Student: What surface does this 91-residue minibinder cover on its target, an Xre family transcriptional regulator from Leuconostoc?

Target sequence: MKLGDFLIQKRLAKRMGQNEAADLMKIDRSRLSRIERGTVKIYGDEISKVARVLDISEIELLRIINECQE

Starting binder: SELEELGLEFFQAYPEAYQIFKEEDYKEFDYYLNKFKKLLFRANDLEYEKNQAEKKGEKEKAKKLDKKIEKIVKKMDKLKEEFIKKVLALQ

Predicted starting complex, target first:
Amino acid sequence: MKLGDFLIQKRLAKRMGQNEAADLMKIDRSRLSRIERGTVKIYGDEISKVARVLDISEIELLRIINECQE
Amino acid sequence: SELEELGLEFFQAYPEAYQIFKEEDYKEFDYYLNKFKKLLFRANDLEYEKNQAEKKGEKEKAKKLDKKIEKIVKKMDKLKEEFIKKVLALQ
């Protein structure tokens, strides 16, 4: 499973729109869109913000990021 | 909203299809996922444009963007139905 697909699924499970999610994460909407599309890598300082807003385990998120590495 | 609900329904159904079928069918299911994602991303971009128009008080622009989003949602619903029919035909 790609990181972007995982994040989209978790966001949608909370019935959260992309604009709302970006605002809560304090990340630009365009940045979140690129992360979900898989065109940019998620930064280390964004991991805790994303995990908290989407109710994801940081350990699980880091595991998926490592699997999608390059 | 209906966009998020359709998206959730598709993303919940898609992994179940992988559990049912052999690896040789995965590329066809990836085709449906990629098409669905393109529509979802387009709708999200339009939602952003609508949000910006609303902040500027551009009510007619926001209404036009809503209509575009509604058309995308209808396409997504049809694609979800096609995917489900495909999965059932393979069982």

Tutor: It covers a mostly helical patch, where the target's hydrophobic I8 and L12 lie among charged residues such as D5, R15, R29 and R37. The binder meets it with E4, L8 and F11 from helix 1, and K37, F41, N44, D45, E47 and Y48 from helix 2. The structures and binding outcomes here are all predictions, with no measured affinities behind them.

Student: What happens when the starting binder takes F11P and N44H?

Tutor: A large predicted loss. Originally, F11 lies against target D5, I8, Q9 and L12, and N44 against target Q18, but the variant cannot be placed reliably. Proline removes the aromatic ring and probably distorts helix 1, although the histidine may share the blame.

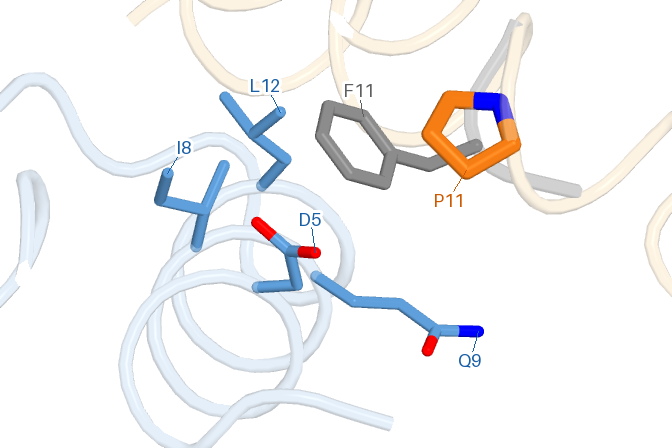
F11P, laid onto the earlier pose, with the old side chain gray, the new one orange and target D5, I8, Q9 and L12 blue. Dashes in these pictures mark polar contacts in a single prediction; the text counts only contacts that most of the models share.

Student: And F11L with D45E?

Tutor: This step also brings a large predicted loss, with no dependable binding arrangement. In the start, D45 forms salt bridges with target R29 and R37. Glutamate keeps the charge but reaches farther, while leucine stays hydrophobic but lacks the broad ring. Shape may matter at either site.

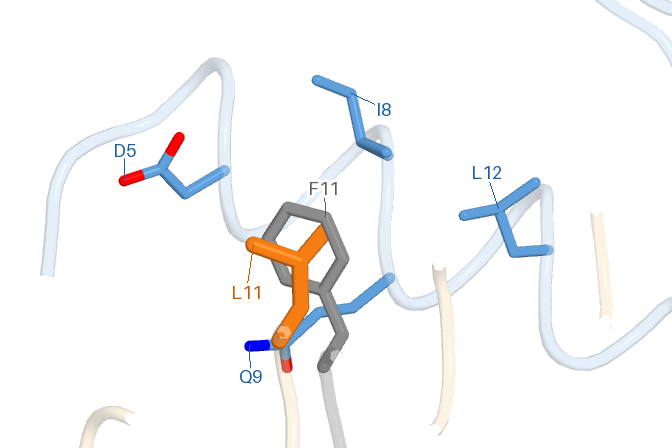
F11L beside target D5, I8, Q9 and L12.

Student: What about L33P and F41W, both in helix 2?

Tutor: They give a predicted loss. F41 rests against target I8, E36 and R37, whereas tryptophan keeps only R37, adding a backbone hydrogen bond there. L33 just grazes target D5, and proline makes no lasting contact. Leaving I8 could be costly, as could a proline within the helix.

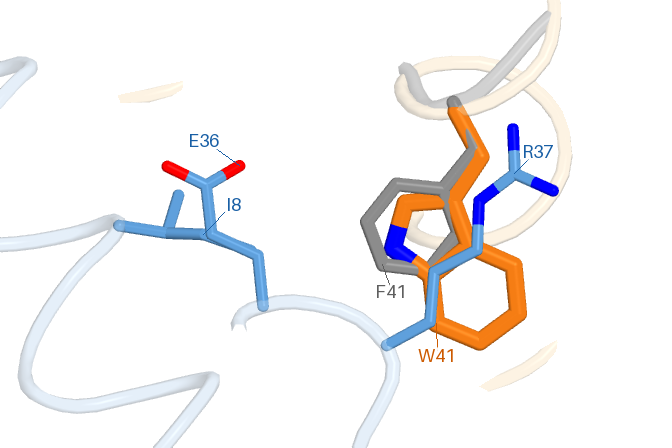
F41W with target I8, E36 and R37.

Student: How do L6V and F29L fare?

Tutor: The pair yields a predicted gain, and this variant becomes the current lead. Neither position 6 in helix 1 nor position 29 in helix 2 touches the target consistently, before or after, so their contacts don't explain it.

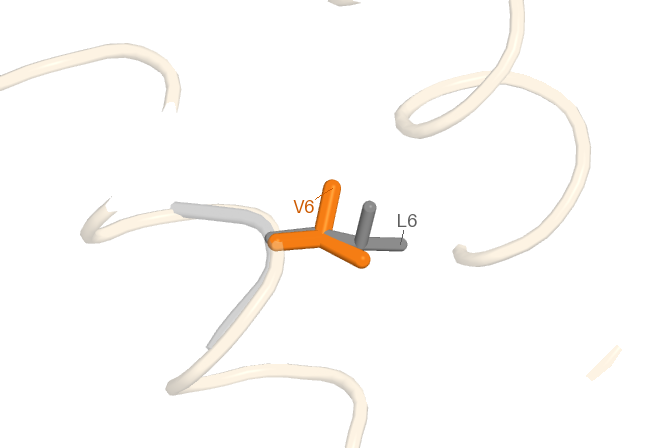
L6V, with no target residue near enough to draw.

Student: Suppose that lead takes L8K and Y48D.

Tutor: Predicted binding is about level, so neither is kept. Lysine lies against target L12 and A13 as leucine does, presumably using its hydrocarbon stem. Aspartate keeps tyrosine's contact with target R29 and adds a salt bridge. Elsewhere, a backbone hydrogen bond appears between binder F11 and target Q9, while that between binder E47 and target N19 disappears.

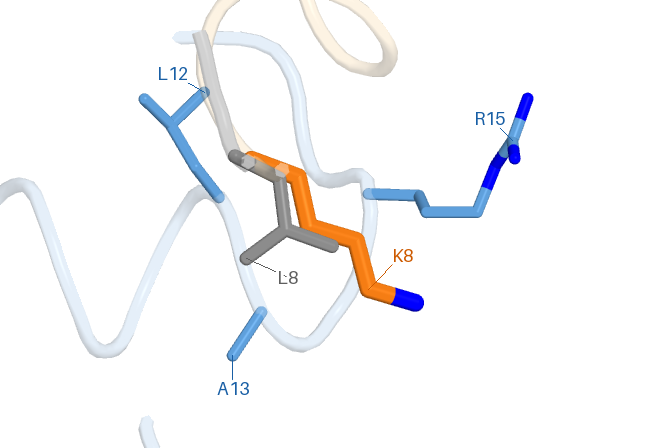
L8K near target L12, A13 and R15.

Student: What do F11I and F41Q do?

Tutor: They cause a large predicted loss. In the current lead, both phenylalanines touch target I8, from different helices, while the variant has no trustworthy placement. A smaller, branched isoleucine and a polar glutamine probably cover that hydrophobic spot poorly, though their effects can't be separated.

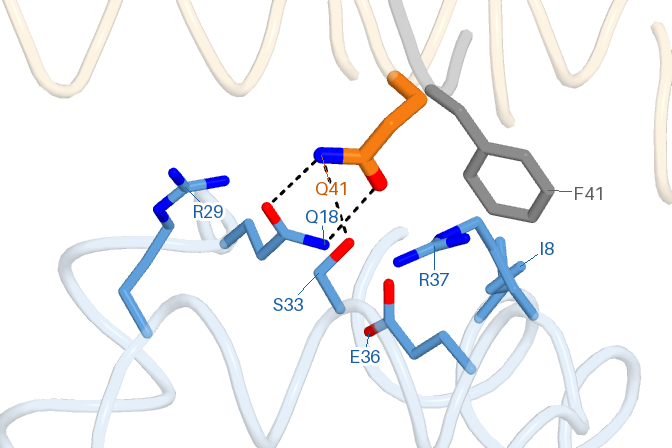
F41Q among target I8, Q18, R29, S33, E36 and R37.

Student: And asparagine at two sites, F11N and K37N?

Tutor: Again the predicted loss is large. Where F11 presses against target D5, I8 and Q9, asparagine only brushes I8, Q9 and L12. At binder position 37, a salt bridge to target D5 becomes a hydrogen bond, and binder L8 also leaves target L12. Reduced hydrophobic burial and lost charge pairing may both contribute.

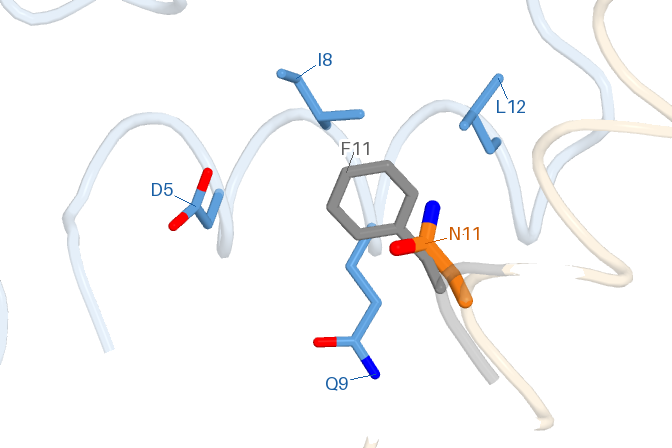
F11N facing target D5, I8, Q9 and L12.

Student: What comes of F11Y with Y48Q?

Tutor: A large predicted loss. Tyrosine retains the ring's contacts and hydrogen bonds to target D5, but binder K37 stops packing against D5, and binder F41 leaves target E36. Glutamine merely skims target N19, R29 and S30, where Y48 rests on R29. The new hydroxyl may disturb the fit around D5, or position 48 may lose useful contact.

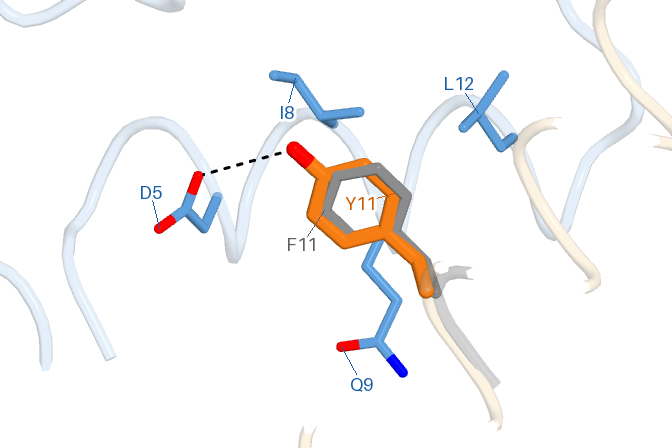
F11Y alongside target D5, I8, Q9 and L12.

Student: How about Y48F and D77E?

Tutor: The prediction is essentially unchanged, and the current lead stays. Phenylalanine rests on target R29 just as tyrosine does, suggesting that the hydroxyl is dispensable. Position 77, in the binder's helix 3, has no persistent target contact with either side chain.

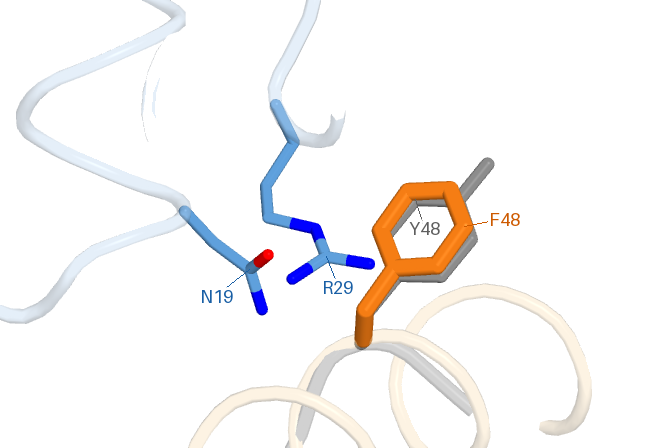
Y48F with target N19 and R29.

Student: What follows from E4P and Y48R?

Tutor: A large loss is predicted, and the variant's position on the target is uncertain. In the current lead, E4 lies along target L12, R15 and G17. Proline may upset that end of helix 1, and arginine at 48 would bring a positive charge toward target R29. Either could be responsible.

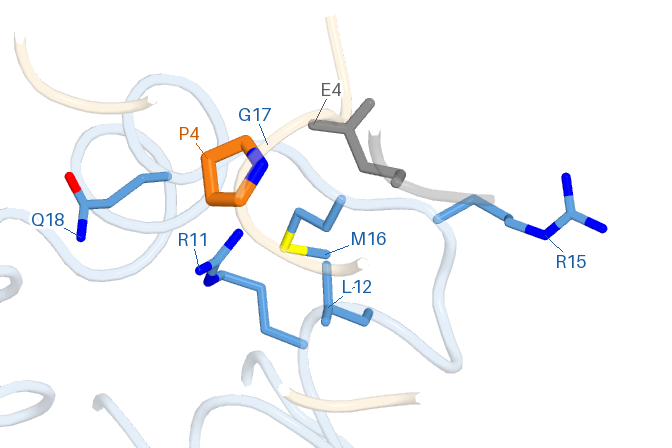
E4P, laid onto the earlier pose, with target R11, L12, R15, M16, G17 and Q18.

Student: And L8Q together with E47G?

Tutor: Neither a predicted gain nor a loss, so both are left behind. Glutamine preserves the contacts with target L12 and A13, adding hydrogen bonds to R15 and the backbone of A13. Glycine retains the backbone hydrogen bond to target N19, which needs no side chain. Extra hydrogen bonds don't automatically make a better design.

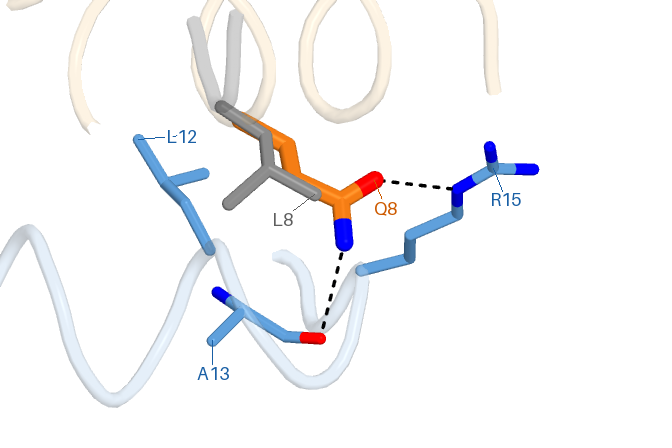
L8Q beside target L12, A13 and R15.

Student: What if L8G accompanies F11W?

Tutor: Predicted binding holds roughly steady, and the current lead is retained. Glycine has only a glancing touch on target L12 and R15, and binder F41 leaves target E36. Tryptophan, however, covers target I8, Q9 and L12. A large, mostly nonpolar ring seems acceptable at 11, at least beside a small neighbor.

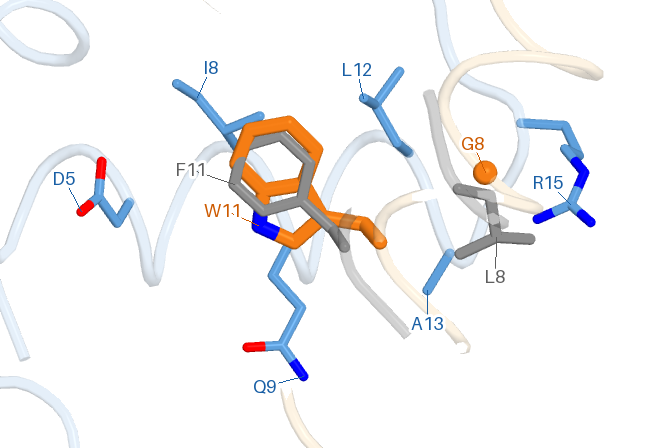
F11W and L8G with target D5, I8, Q9, L12, A13 and R15.

Student: How does the step with F41M and D45W turn out?

Tutor: It ends in a large predicted loss. Methionine keeps phenylalanine's partners, but tryptophan simply leans on target R29, giving up aspartate's salt bridges to R29 and R37. Binder K37 also stops packing against target D5. That points toward the missing negative charge or added bulk at 45, without clearing methionine.

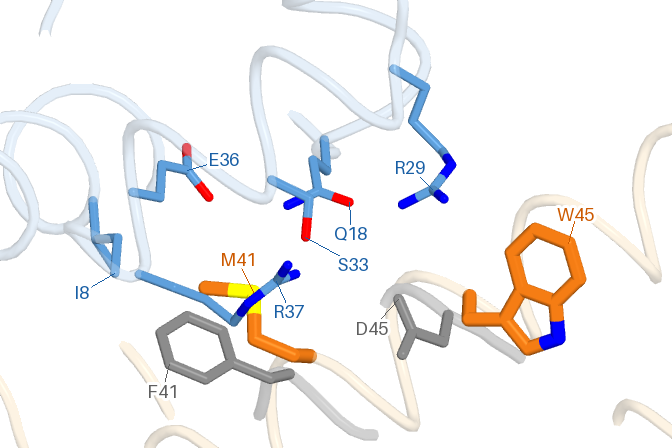
F41M and D45W among target I8, Q18, R29, S33, E36 and R37.

Student: And F41Y with D45N, at the same positions?

Tutor: That is a predicted loss. Tyrosine holds on to target R37 but loses I8 and E36. Asparagine, about the size of aspartate but neutral, offers a hydrogen bond to target R29 in place of the salt bridges. Both hydrophobic cover and charge pairing plausibly suffer.

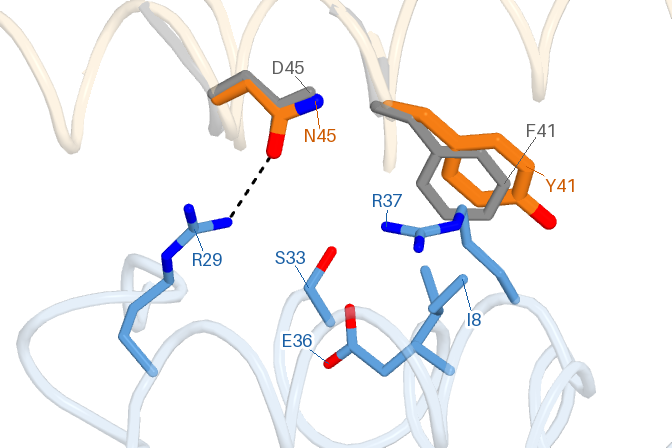
F41Y and D45N with target I8, R29, S33, E36 and R37.

Student: What about F11L paired with E47T?

Tutor: The result is a large predicted loss. Leucine reaches only target I8, without the ring's contacts to D5 and Q9. Threonine scarcely meets target N19, losing the backbone hydrogen bond, and binder E4 comes off target R15. Both variants carrying F11L fare badly, which casts suspicion on it, though it never appears alone.

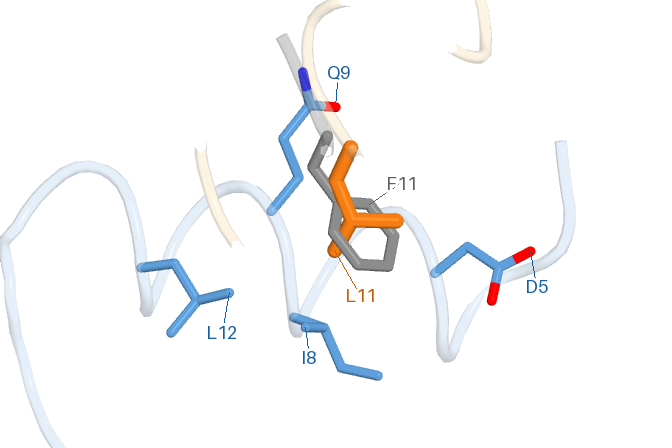
F11L near target D5, I8, Q9 and L12.

Student: How do E5W and F41W compare with the current lead?

Tutor: They show a predicted loss. Binder E5, in helix 1, forms a salt bridge with target R15, which tryptophan replaces with packing alone. At 41, tryptophan again touches target R37 but not I8 or E36, hinting that the bigger ring fits this site poorly.

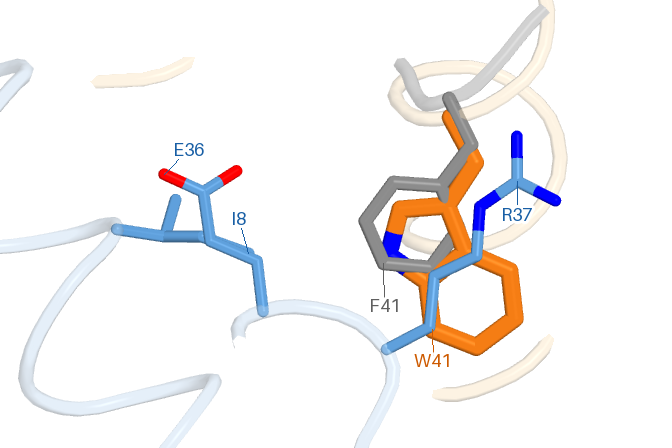
F41W beside target I8, E36 and R37.

Student: What happens with Y18R and F21V?

Tutor: There is a predicted gain, so both substitutions join L6V and F29L in the current lead. Position 18 is in helix 1 and position 21 in a loop. Neither has a stable target contact in either form, leaving the cause unexplained.

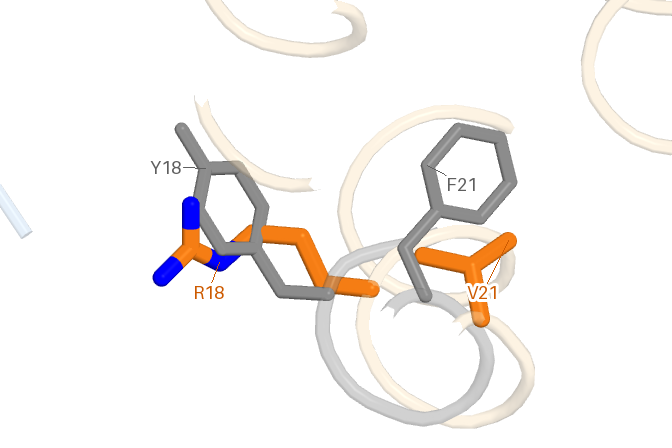
Y18R and F21V, with no target residue close enough to show.

Student: And L8A with L88K on that lead?

Tutor: This step gives a predicted gain, and both are carried forward. Leucine at 8 touches target L12 and A13, whereas alanine touches L12 and R15. Binder F11 picks up target L12 and a backbone hydrogen bond to Q9, while binder F41 leaves target E36. The small side chain may let helix 1 settle better, but L88K in helix 3 could contribute despite making no regular target contact.

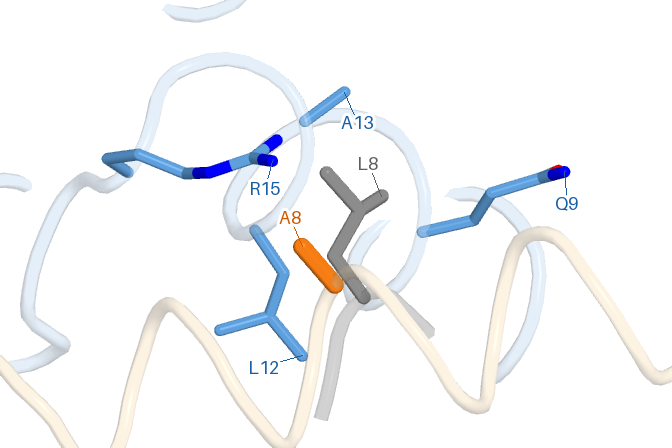
L8A with target Q9, L12, A13 and R15.

Student: Which design is best overall?

Tutor: The one combining L6V, L8A, Y18R, F21V, F29L and L88K. It shows a large predicted gain over the start, with a confidently modelled interface.

Its sequence: SELEEVGAEFFQAYPEARQIVKEEDYKELDYYLNKFKKLLFRANDLEYEKNQAEKKGEKEKAKKLDKKIEKIVKKMDKLKEEFIKKVKALQ

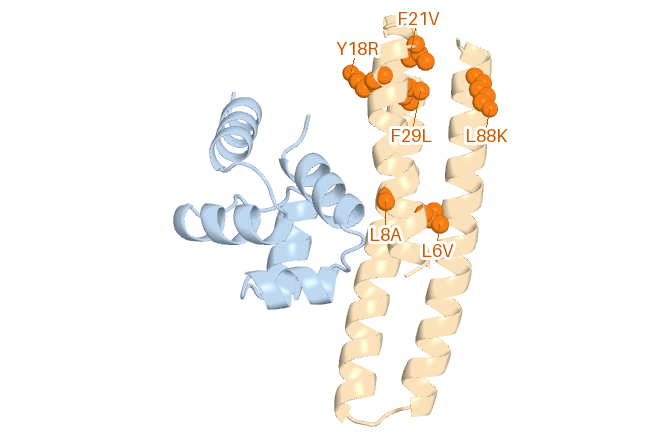
The final complex, with the target pale blue, the binder pale orange and side chains that differ from the start as orange spheres.

Student: So what does this target want from a binder?

Tutor: The predictions favor nonpolar rings around target I8: phenylalanine at binder position 41, and phenylalanine or possibly tryptophan at 11. Around them, they favor complementary charges, with binder D45 facing target R29 and R37, binder K37 facing target D5, and binder E5 facing target R15. In the best design, binder E4, L40, N44 and the backbone hydrogen bond at 47 round out the interface.

Binder position 8 tolerates variety, with alanine in the best design, and 48 accepts tyrosine, phenylalanine or aspartate against target R29. Positions away from the interface deserve attention too, since most retained substitutions lie there.

Because the substitutions come in pairs, individual blame is an inference. Still, the predictions disfavor proline in the binding helices, aliphatic or polar replacements at 11, including tyrosine, larger or more polar side chains at 41, anything tried in place of aspartate at 45, and arginine or glutamine at 48.